User: How does a small helical binder grip a surface where greasy side chains sit among charged and hydrogen-bonding groups? My target is a putative restriction endonuclease domain-containing protein from Chloroflexota.

Target sequence: MEATKVLTKALMRAEDLFKLPDGGRHYELVRGELIEMSPPGGQHGRIALRVGSRLLAHVESRQLGQVIVESGFRLESNPDTVRGPDVSFMAASRIPAGGIPTGFISGAPDLAVEIVSPGDTVDEIQAKVDDYLSHGTQQVWVIHPATQSVTVYDADGTTQRLRKDDLLDGGEVVPGFSARVGELF

Starting minibinder, 70 residues: MDKEIKKLFDEAEELFKEMNKKKMMKKYPQALKFRFQIDWLEFNKGENLTEEEKEELKEMIKELKEIYNQ

Here is the predicted structure of the unmutated complex.
């Protein structure tokens, strides 16, 4: 007898996530599975703003693209994956003619920034970085508040470890951008 | 400061620097996984490793050396 697997729960779609009462902002979707996210603390929010504002100032003055905070990106479909990086950058060439949508953005950002919170695990962060890079993100910045440091994961497979006195360089992803790591905290 | 733990992190960093030069982490995904795990220990726990975590760090470095020397 061939056993037929009975699905006890349908995989969730990005549209279902977006319709949640809070707009899904406390959740991510990973290949159809809903993952609850811890609310960020005040330090997390402060760092996100300091990173985002520096990126935004640079990017807008040079018309390089868009800087977005806490927006969901649909990285894959059937089953769906939606990740919400703390800060993201999309190059001007990647922005649809209609602009940034009201819903989740289809595709991956060119830069994703993740700020580690006390409740995060290494496996969770690694999964996010892998999802971004495998779907076209060029760099992921992982920010560690405890030591005021940044790890840069590049799509070419290289990595860099930056401490508070080092420069965080946008490279080819965000041309001309540079900030001393310590200034982000 | 536990000098053995600091020496282990320094050893891993030197190895990763050499692997970056050769672009090995894209070819060997396990090496990238070790980068995440070792960075996590250093940047979130520092010298406050349990004995189990210290032994895990030693094992990861051993495996990383094996990858580098292939």
């Amino acid at each position: 007898m061939e056993a037929t697997k009975v699905l006890t729960k349908a995989l969730m779609r990005a549209e279902d996530l977006f319709k949640l009462p809070d707009g899904g902002r406390h959740y991510e979707l990973v290949r159809g599975e809903l993952i609850e996210m811890s609310p960020p603390g005040g330090q997390h929010g402060r760092i996100a703003l300091r990173v985002g504002s520096r990126l935004l100032a640079h990017v807008e003055s040079r018309q390089l693209g868009q800087v977005i905070v806490e927006s969901g990106f649909r990285l894959e479909s059937n089953p769906d994956t939606v990740r919400g990086p703390d800060v993201s950058f999309m190059a001007a060439s990647r922005i649809p003619a209609g602009g940034i949508p009201t819903g989740f953005i289809s595709g991956a950002p060119d830069l994703a920034v993740e700020i580690v919170s006390p409740g995060d695990t290494v496996d969770e962060i690694q999964a996010k970085v892998d999802d971004y890079l495998s779907h076209g993100t060029q760099q992921v910045w992982v920010i560690h508040p405890a030591t005021q440091s940044v790890t840069v994961y590049d799509a070419d497979g290289t990595t860099q470890r930056l401490r508070k006195d080092d420069l965080l360089d946008g490279g080819e992803v965000v041309p001309g951008f540079s900030a001393r790591v310590g200034e982000l905290f | 400061m536990d000098k053995e733990i600091k020496k282990l992190f320094d050893e891993a960093e030197e190895l990763f620097k050499e692997m970056n030069k050769k672009k090995m982490m894209k070819k060997y995904p396990q090496a990238l996984k070790f980068r995440f795990q070792i960075d996590w220990l250093e940047f979130n726990k520092g010298e406050n490793l349990t004995e189990e975590e210290k032994e895990e760090l030693k094992e990861m470095i051993k495996e990383l050396k094996e990858i580098y020397n292939q």

Reply: It has to cover nonpolar surface while giving partners to the polar groups it shields from water. All structures and outcomes here are computed, and none comes from an experiment. Each variant is compared with the parent sequence, the best design so far. Residues numbered above 70 always belong to the target.

User: Could Glu13Leu give the binder a tighter hold on the target?

Reply: No, the predicted hold is looser. Glu13, in the binder's first helix, forms a salt bridge with the target's Arg161. Leucine finds no lasting partner, so losing the charge pair is the likely cost.

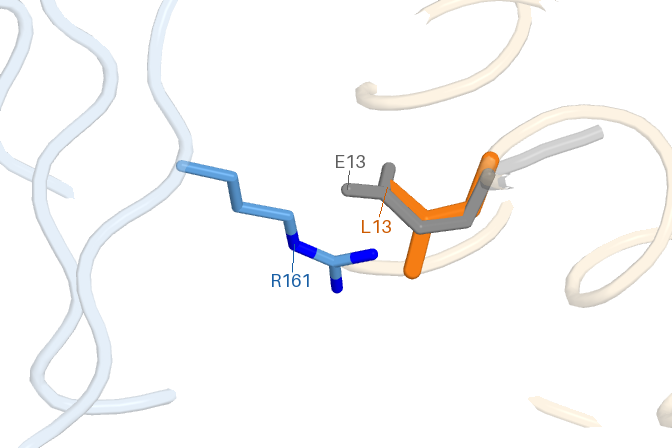
Glu13Leu beside target Arg161, with the old side chain gray, the new one orange and the target's residues blue. Only one of the repeated predictions is pictured each time, with dashes for its possible hydrogen bonds; only those that persist from model to model count as bonds in the text.

User: Does Leu32Ile improve binding?

Reply: No, it is predicted to be roughly neutral, and leucine stays. In the binder's second helix, Leu32 rests against Tyr153, whereas isoleucine only grazes Gln126. That tyrosine contact seems dispensable here.

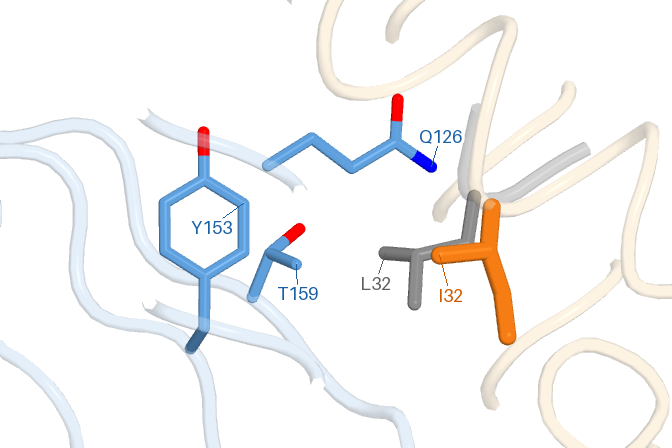
Leu32Ile with target Gln126, Tyr153 and Thr159.

User: Characterise the effect of Phe34Lys on binding.

Reply: Favourable: predicted binding improves greatly, and Lys34 joins the parent sequence. Neither side chain at this second-helix position touches the target steadily, so direct contacts don't explain the gain. The effect may be indirect: binder Phe36 now reaches Val122 and Ile125, and Lys33 gains a backbone hydrogen bond with Gln126.

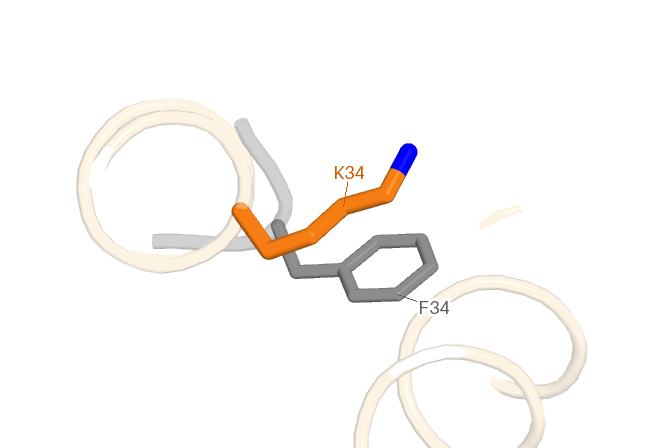
Phe34Lys, with no target residue close enough to be drawn.

User: Does Phe36Tyr weaken the interaction?

Reply: Yes, the modelled interaction weakens sharply. Phe36, on the second helix, nestles among Val122, Ile125, Gln126 and Tyr153. Tyrosine hydrogen-bonds to Asp130 and meets Val129, but leaves Val122 and Ile125. Its hydroxyl may draw the ring off that nonpolar patch.

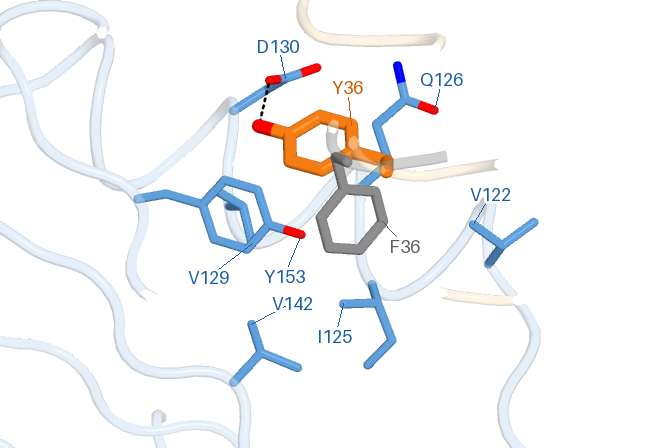
Phe36Tyr among target Val122, Ile125, Val129, Asp130 and Tyr153.

User: Could Phe36His tighten the hold?

Reply: No, the computed hold is far looser. Histidine keeps the same neighbours and adds hydrogen bonds to the target's helix and Tyr153, while binder Asp39 loses its own bond to Tyr153. A smaller, polar ring probably suits this greasy patch poorly.

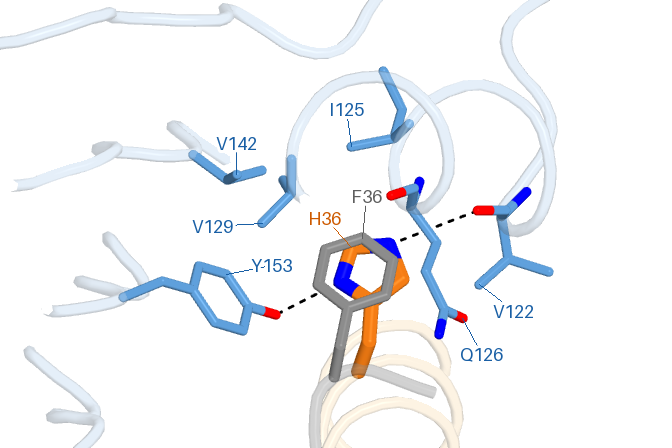
Phe36His among target Val122, Ile125, Gln126 and Tyr153.

User: Does Phe43Asn improve binding?

Reply: Yes, predicted binding improves, and Asn43 is carried forward. Late in the second helix, Phe43 lies against a polar cluster that includes His144, Ser149 and Arg161. Asparagine hydrogen-bonds to His144, Thr147 and Arg161. Its amide can both donate and accept, which plausibly serves these groups better than a phenyl ring.

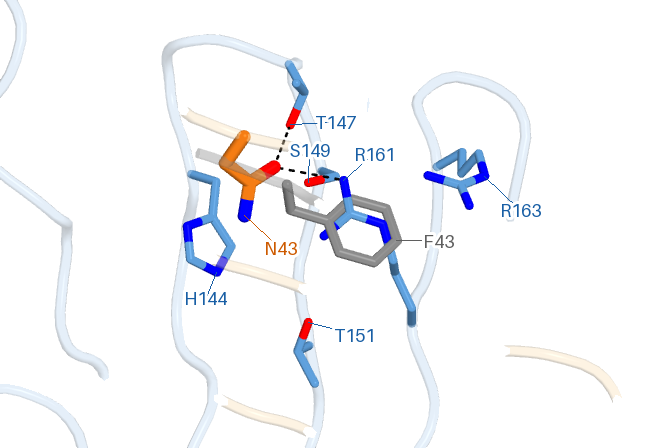
Phe43Asn with target His144, Thr147, Ser149 and Arg161.

User: What is the effect of Asp39Glu?

Reply: Unfavourable: modelled binding suffers badly. Asp39, on the second helix, hydrogen-bonds to Thr151 and pairs with Arg161. Glutamate keeps both links and adds bonds to His144 and Tyr153, but binder Arg35 slips off Tyr153 and Phe36 off Ile125. Accommodating the longer side chain may disturb its neighbours.

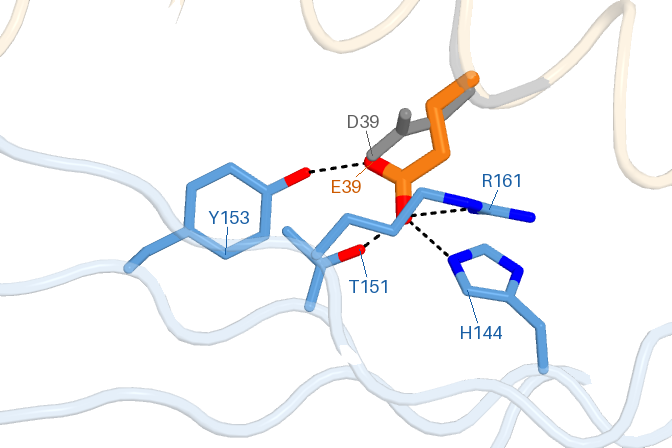
Asp39Glu with target His144, Thr151, Tyr153 and Arg161.

User: Does Glu42Gln weaken the interaction?

Reply: No, the predicted interaction is essentially unaffected, and Glu42 stays. This second-helix glutamate forms salt bridges with Arg161 and Arg163. Glutamine still lies against Arg161 and hydrogen-bonds to it, which appears to be enough.

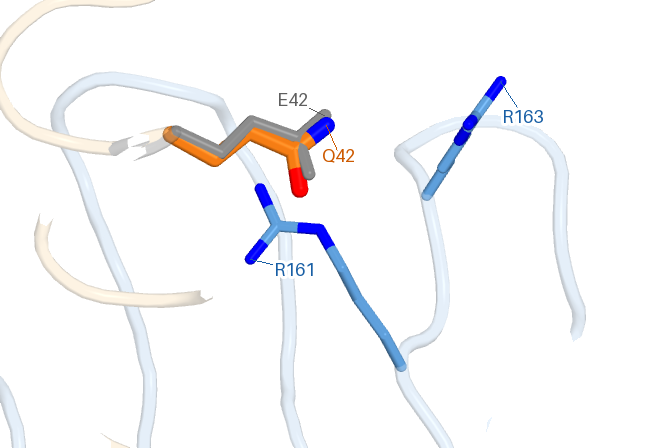
Glu42Gln beside target Arg161 and Arg163.

User: Could Asn43Tyr give a tighter hold?

Reply: No, a much looser hold is expected. Tyrosine leans on Val116, His144 and Pro145, giving up asparagine's hydrogen bonds. Unlike the original phenylalanine, it also misses Arg161, which may add to the cost.

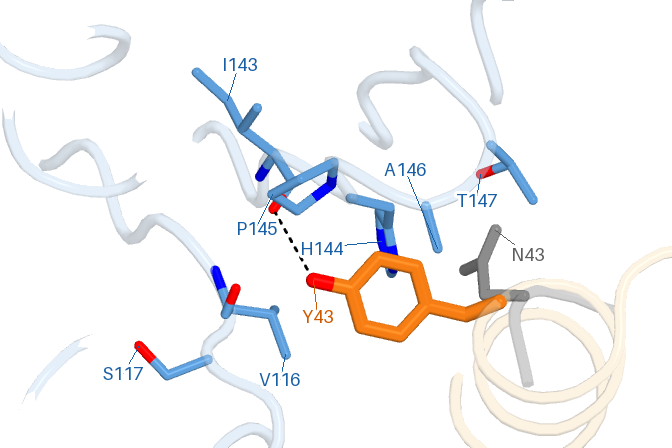
Asn43Tyr with target Val116, His144, Pro145 and Thr147.

User: Does Arg35Lys improve binding?

Reply: No, it makes predicted binding much worse. Arg35, on the second helix, lies across Tyr153 and Thr159, and lysine keeps only Thr159. Binder Glu13, Lys23 and Lys26 also lose contacts. Preserving the positive charge apparently does not preserve the fit.

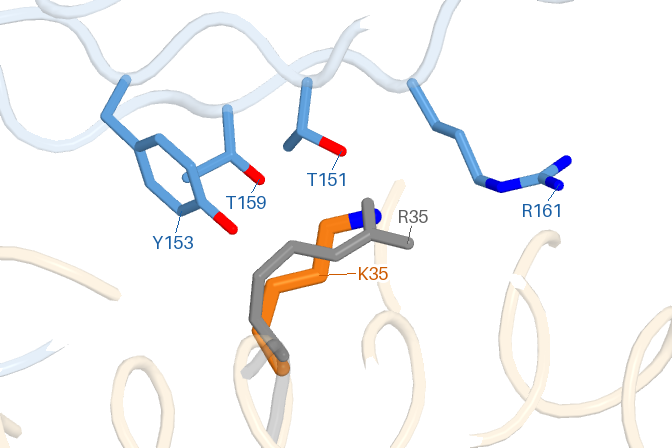
Arg35Lys near target Tyr153, Thr159 and Arg161.

User: Characterise the effect of Asn43Gln.

Reply: Unfavourable: computed binding falls steeply. Glutamine retains the hydrogen bonds to His144 and Thr147 but loses the one to Arg161. The extra methylene probably places the amide where it cannot serve the whole cluster.

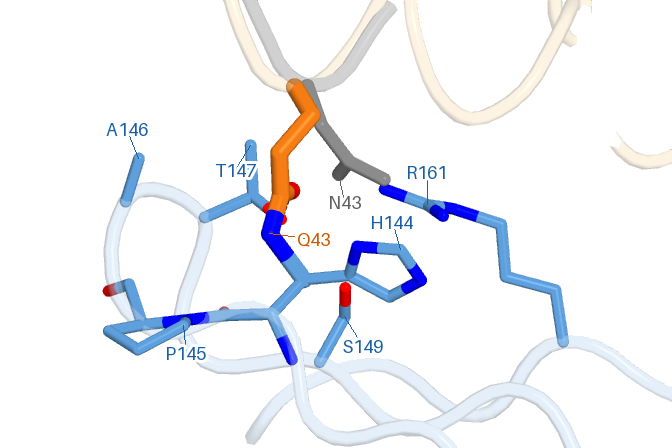
Asn43Gln with target His144, Ala146, Thr147 and Arg161.

User: Does Arg35Asn weaken the interaction?

Reply: No, the modelled interaction is about the same, and Arg35 remains. Asparagine loses Tyr153 just as lysine does, so that loss alone cannot explain lysine's result. It adds a hydrogen bond to Thr159, which may compensate.

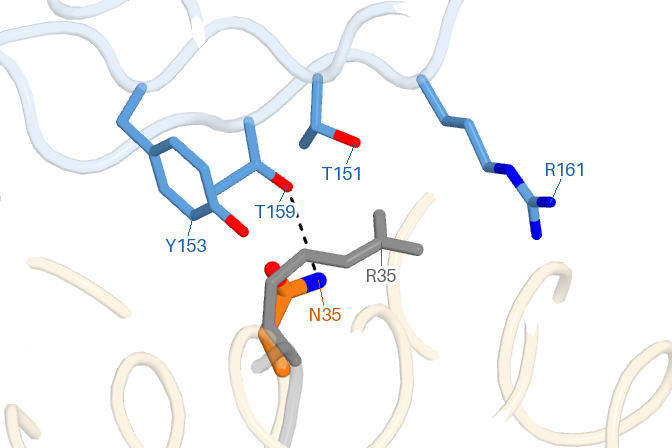
Arg35Asn near target Tyr153, Thr159 and Arg161.

User: Could Phe36Tyr tighten the hold now that the parent sequence has Asn43?

Reply: No, the predicted hold stays similar, and Phe36 is kept. Both rings touch Ile125, Gln126, Val129 and Tyr153. This time tyrosine makes no bond to Asp130 and stays on Ile125, suggesting that its earlier penalty depends on how the ring is seated.

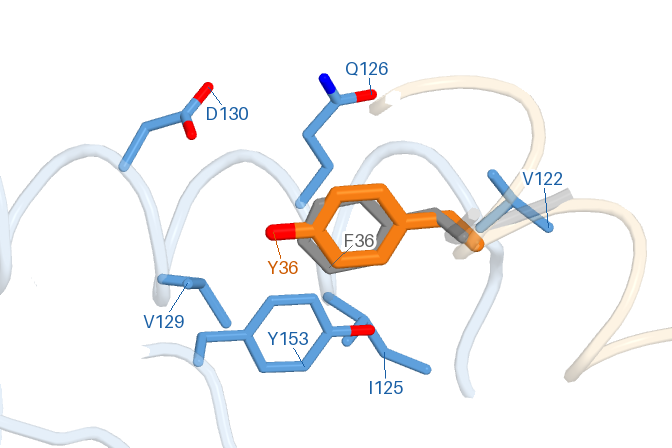
Phe36Tyr among target Ile125, Gln126, Val129 and Tyr153.

User: Does Asp39Tyr improve binding?

Reply: No, binding is predicted to be far worse. Tyrosine touches Thr151 and Thr159 but forfeits the hydrogen bond to Thr151 and the salt bridge with Arg161. Together with the glutamate variant, this suggests that both charge and short reach matter.

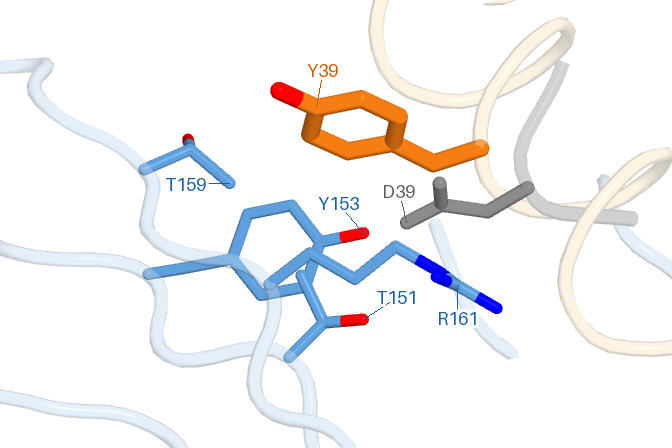
Asp39Tyr with target Thr151, Thr159 and Arg161.

User: How does Asn20Asp affect binding?

Reply: Unfavourably: expected binding drops a long way. Asn20, in the first helix, touches Thr158 and hydrogen-bonds to the backbone of Thr159. Aspartate keeps the touch but loses the bond, probably because a carboxylate has no hydrogen to donate.

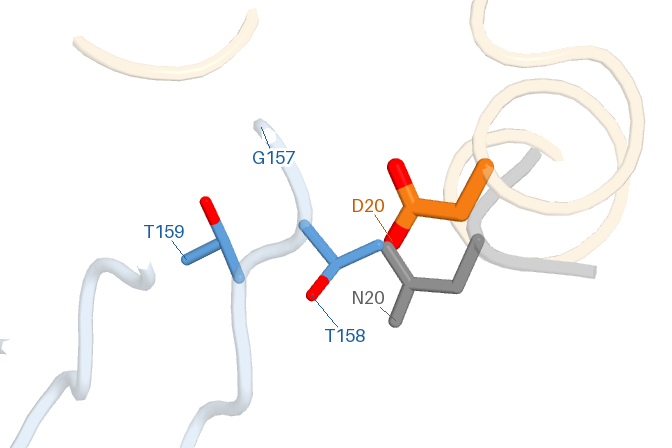
Asn20Asp beside target Gly157, Thr158 and Thr159.

User: Does Met25Leu weaken the interaction?

Reply: No, the predicted interaction tightens, and Leu25 enters the parent sequence. In the loop between the binder's first two helices, methionine only brushes Gly157 and Thr159, while leucine settles against Thr159. The less flexible side chain may seat the loop better, though a new salt bridge from binder Lys33 to Asp123 could also contribute.

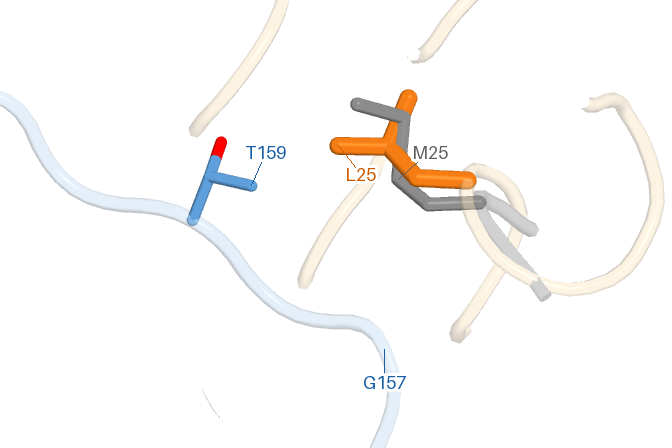
Met25Leu beside target Gly157 and Thr159.

User: Which design is best overall?

Reply: The one carrying Met25Leu, Phe34Lys and Phe43Asn. It is predicted to bind far better than the starting design, and its interface is modelled with confidence.

Final sequence: MDKEIKKLFDEAEELFKEMNKKKMLKKYPQALKKRFQIDWLENNKGENLTEEEKEELKEMIKELKEIYNQ

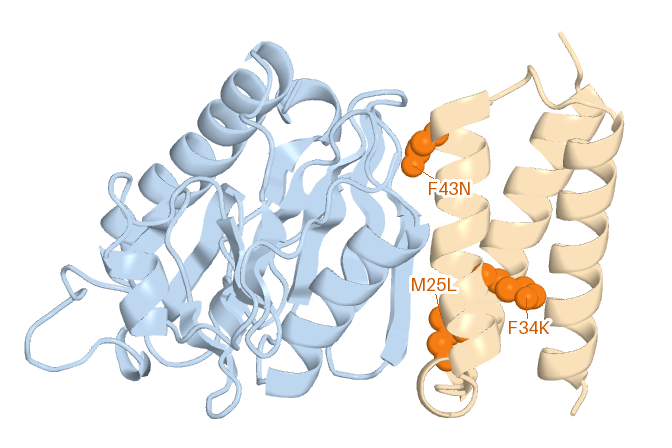
The final complex, with the target pale blue, the binder pale orange and the substituted side chains as orange spheres.

User: What does this target want from a binder?

Reply: The predictions favour a second helix that matches each patch it crosses. Phe36 covers the target's Ile125, Val129 and Tyr153, with Trp40, never varied, against Val122. Around the target's Arg161, they favour glutamate at binder position 13, a short acid at 39 and a short amide at 43. Along the target's Thr159, they favour a hydrogen-bond donor at 20 and leucine at 25. Lysine is preferred to phenylalanine at 34, despite making no steady contact.

Position 42 tolerates glutamine, and 35 accepts arginine or asparagine but not lysine. The predictions argue against histidine at 36, and tyrosine there is at best neutral. They also disfavour longer or bulkier side chains at 39 and 43, even those that keep the same functional group.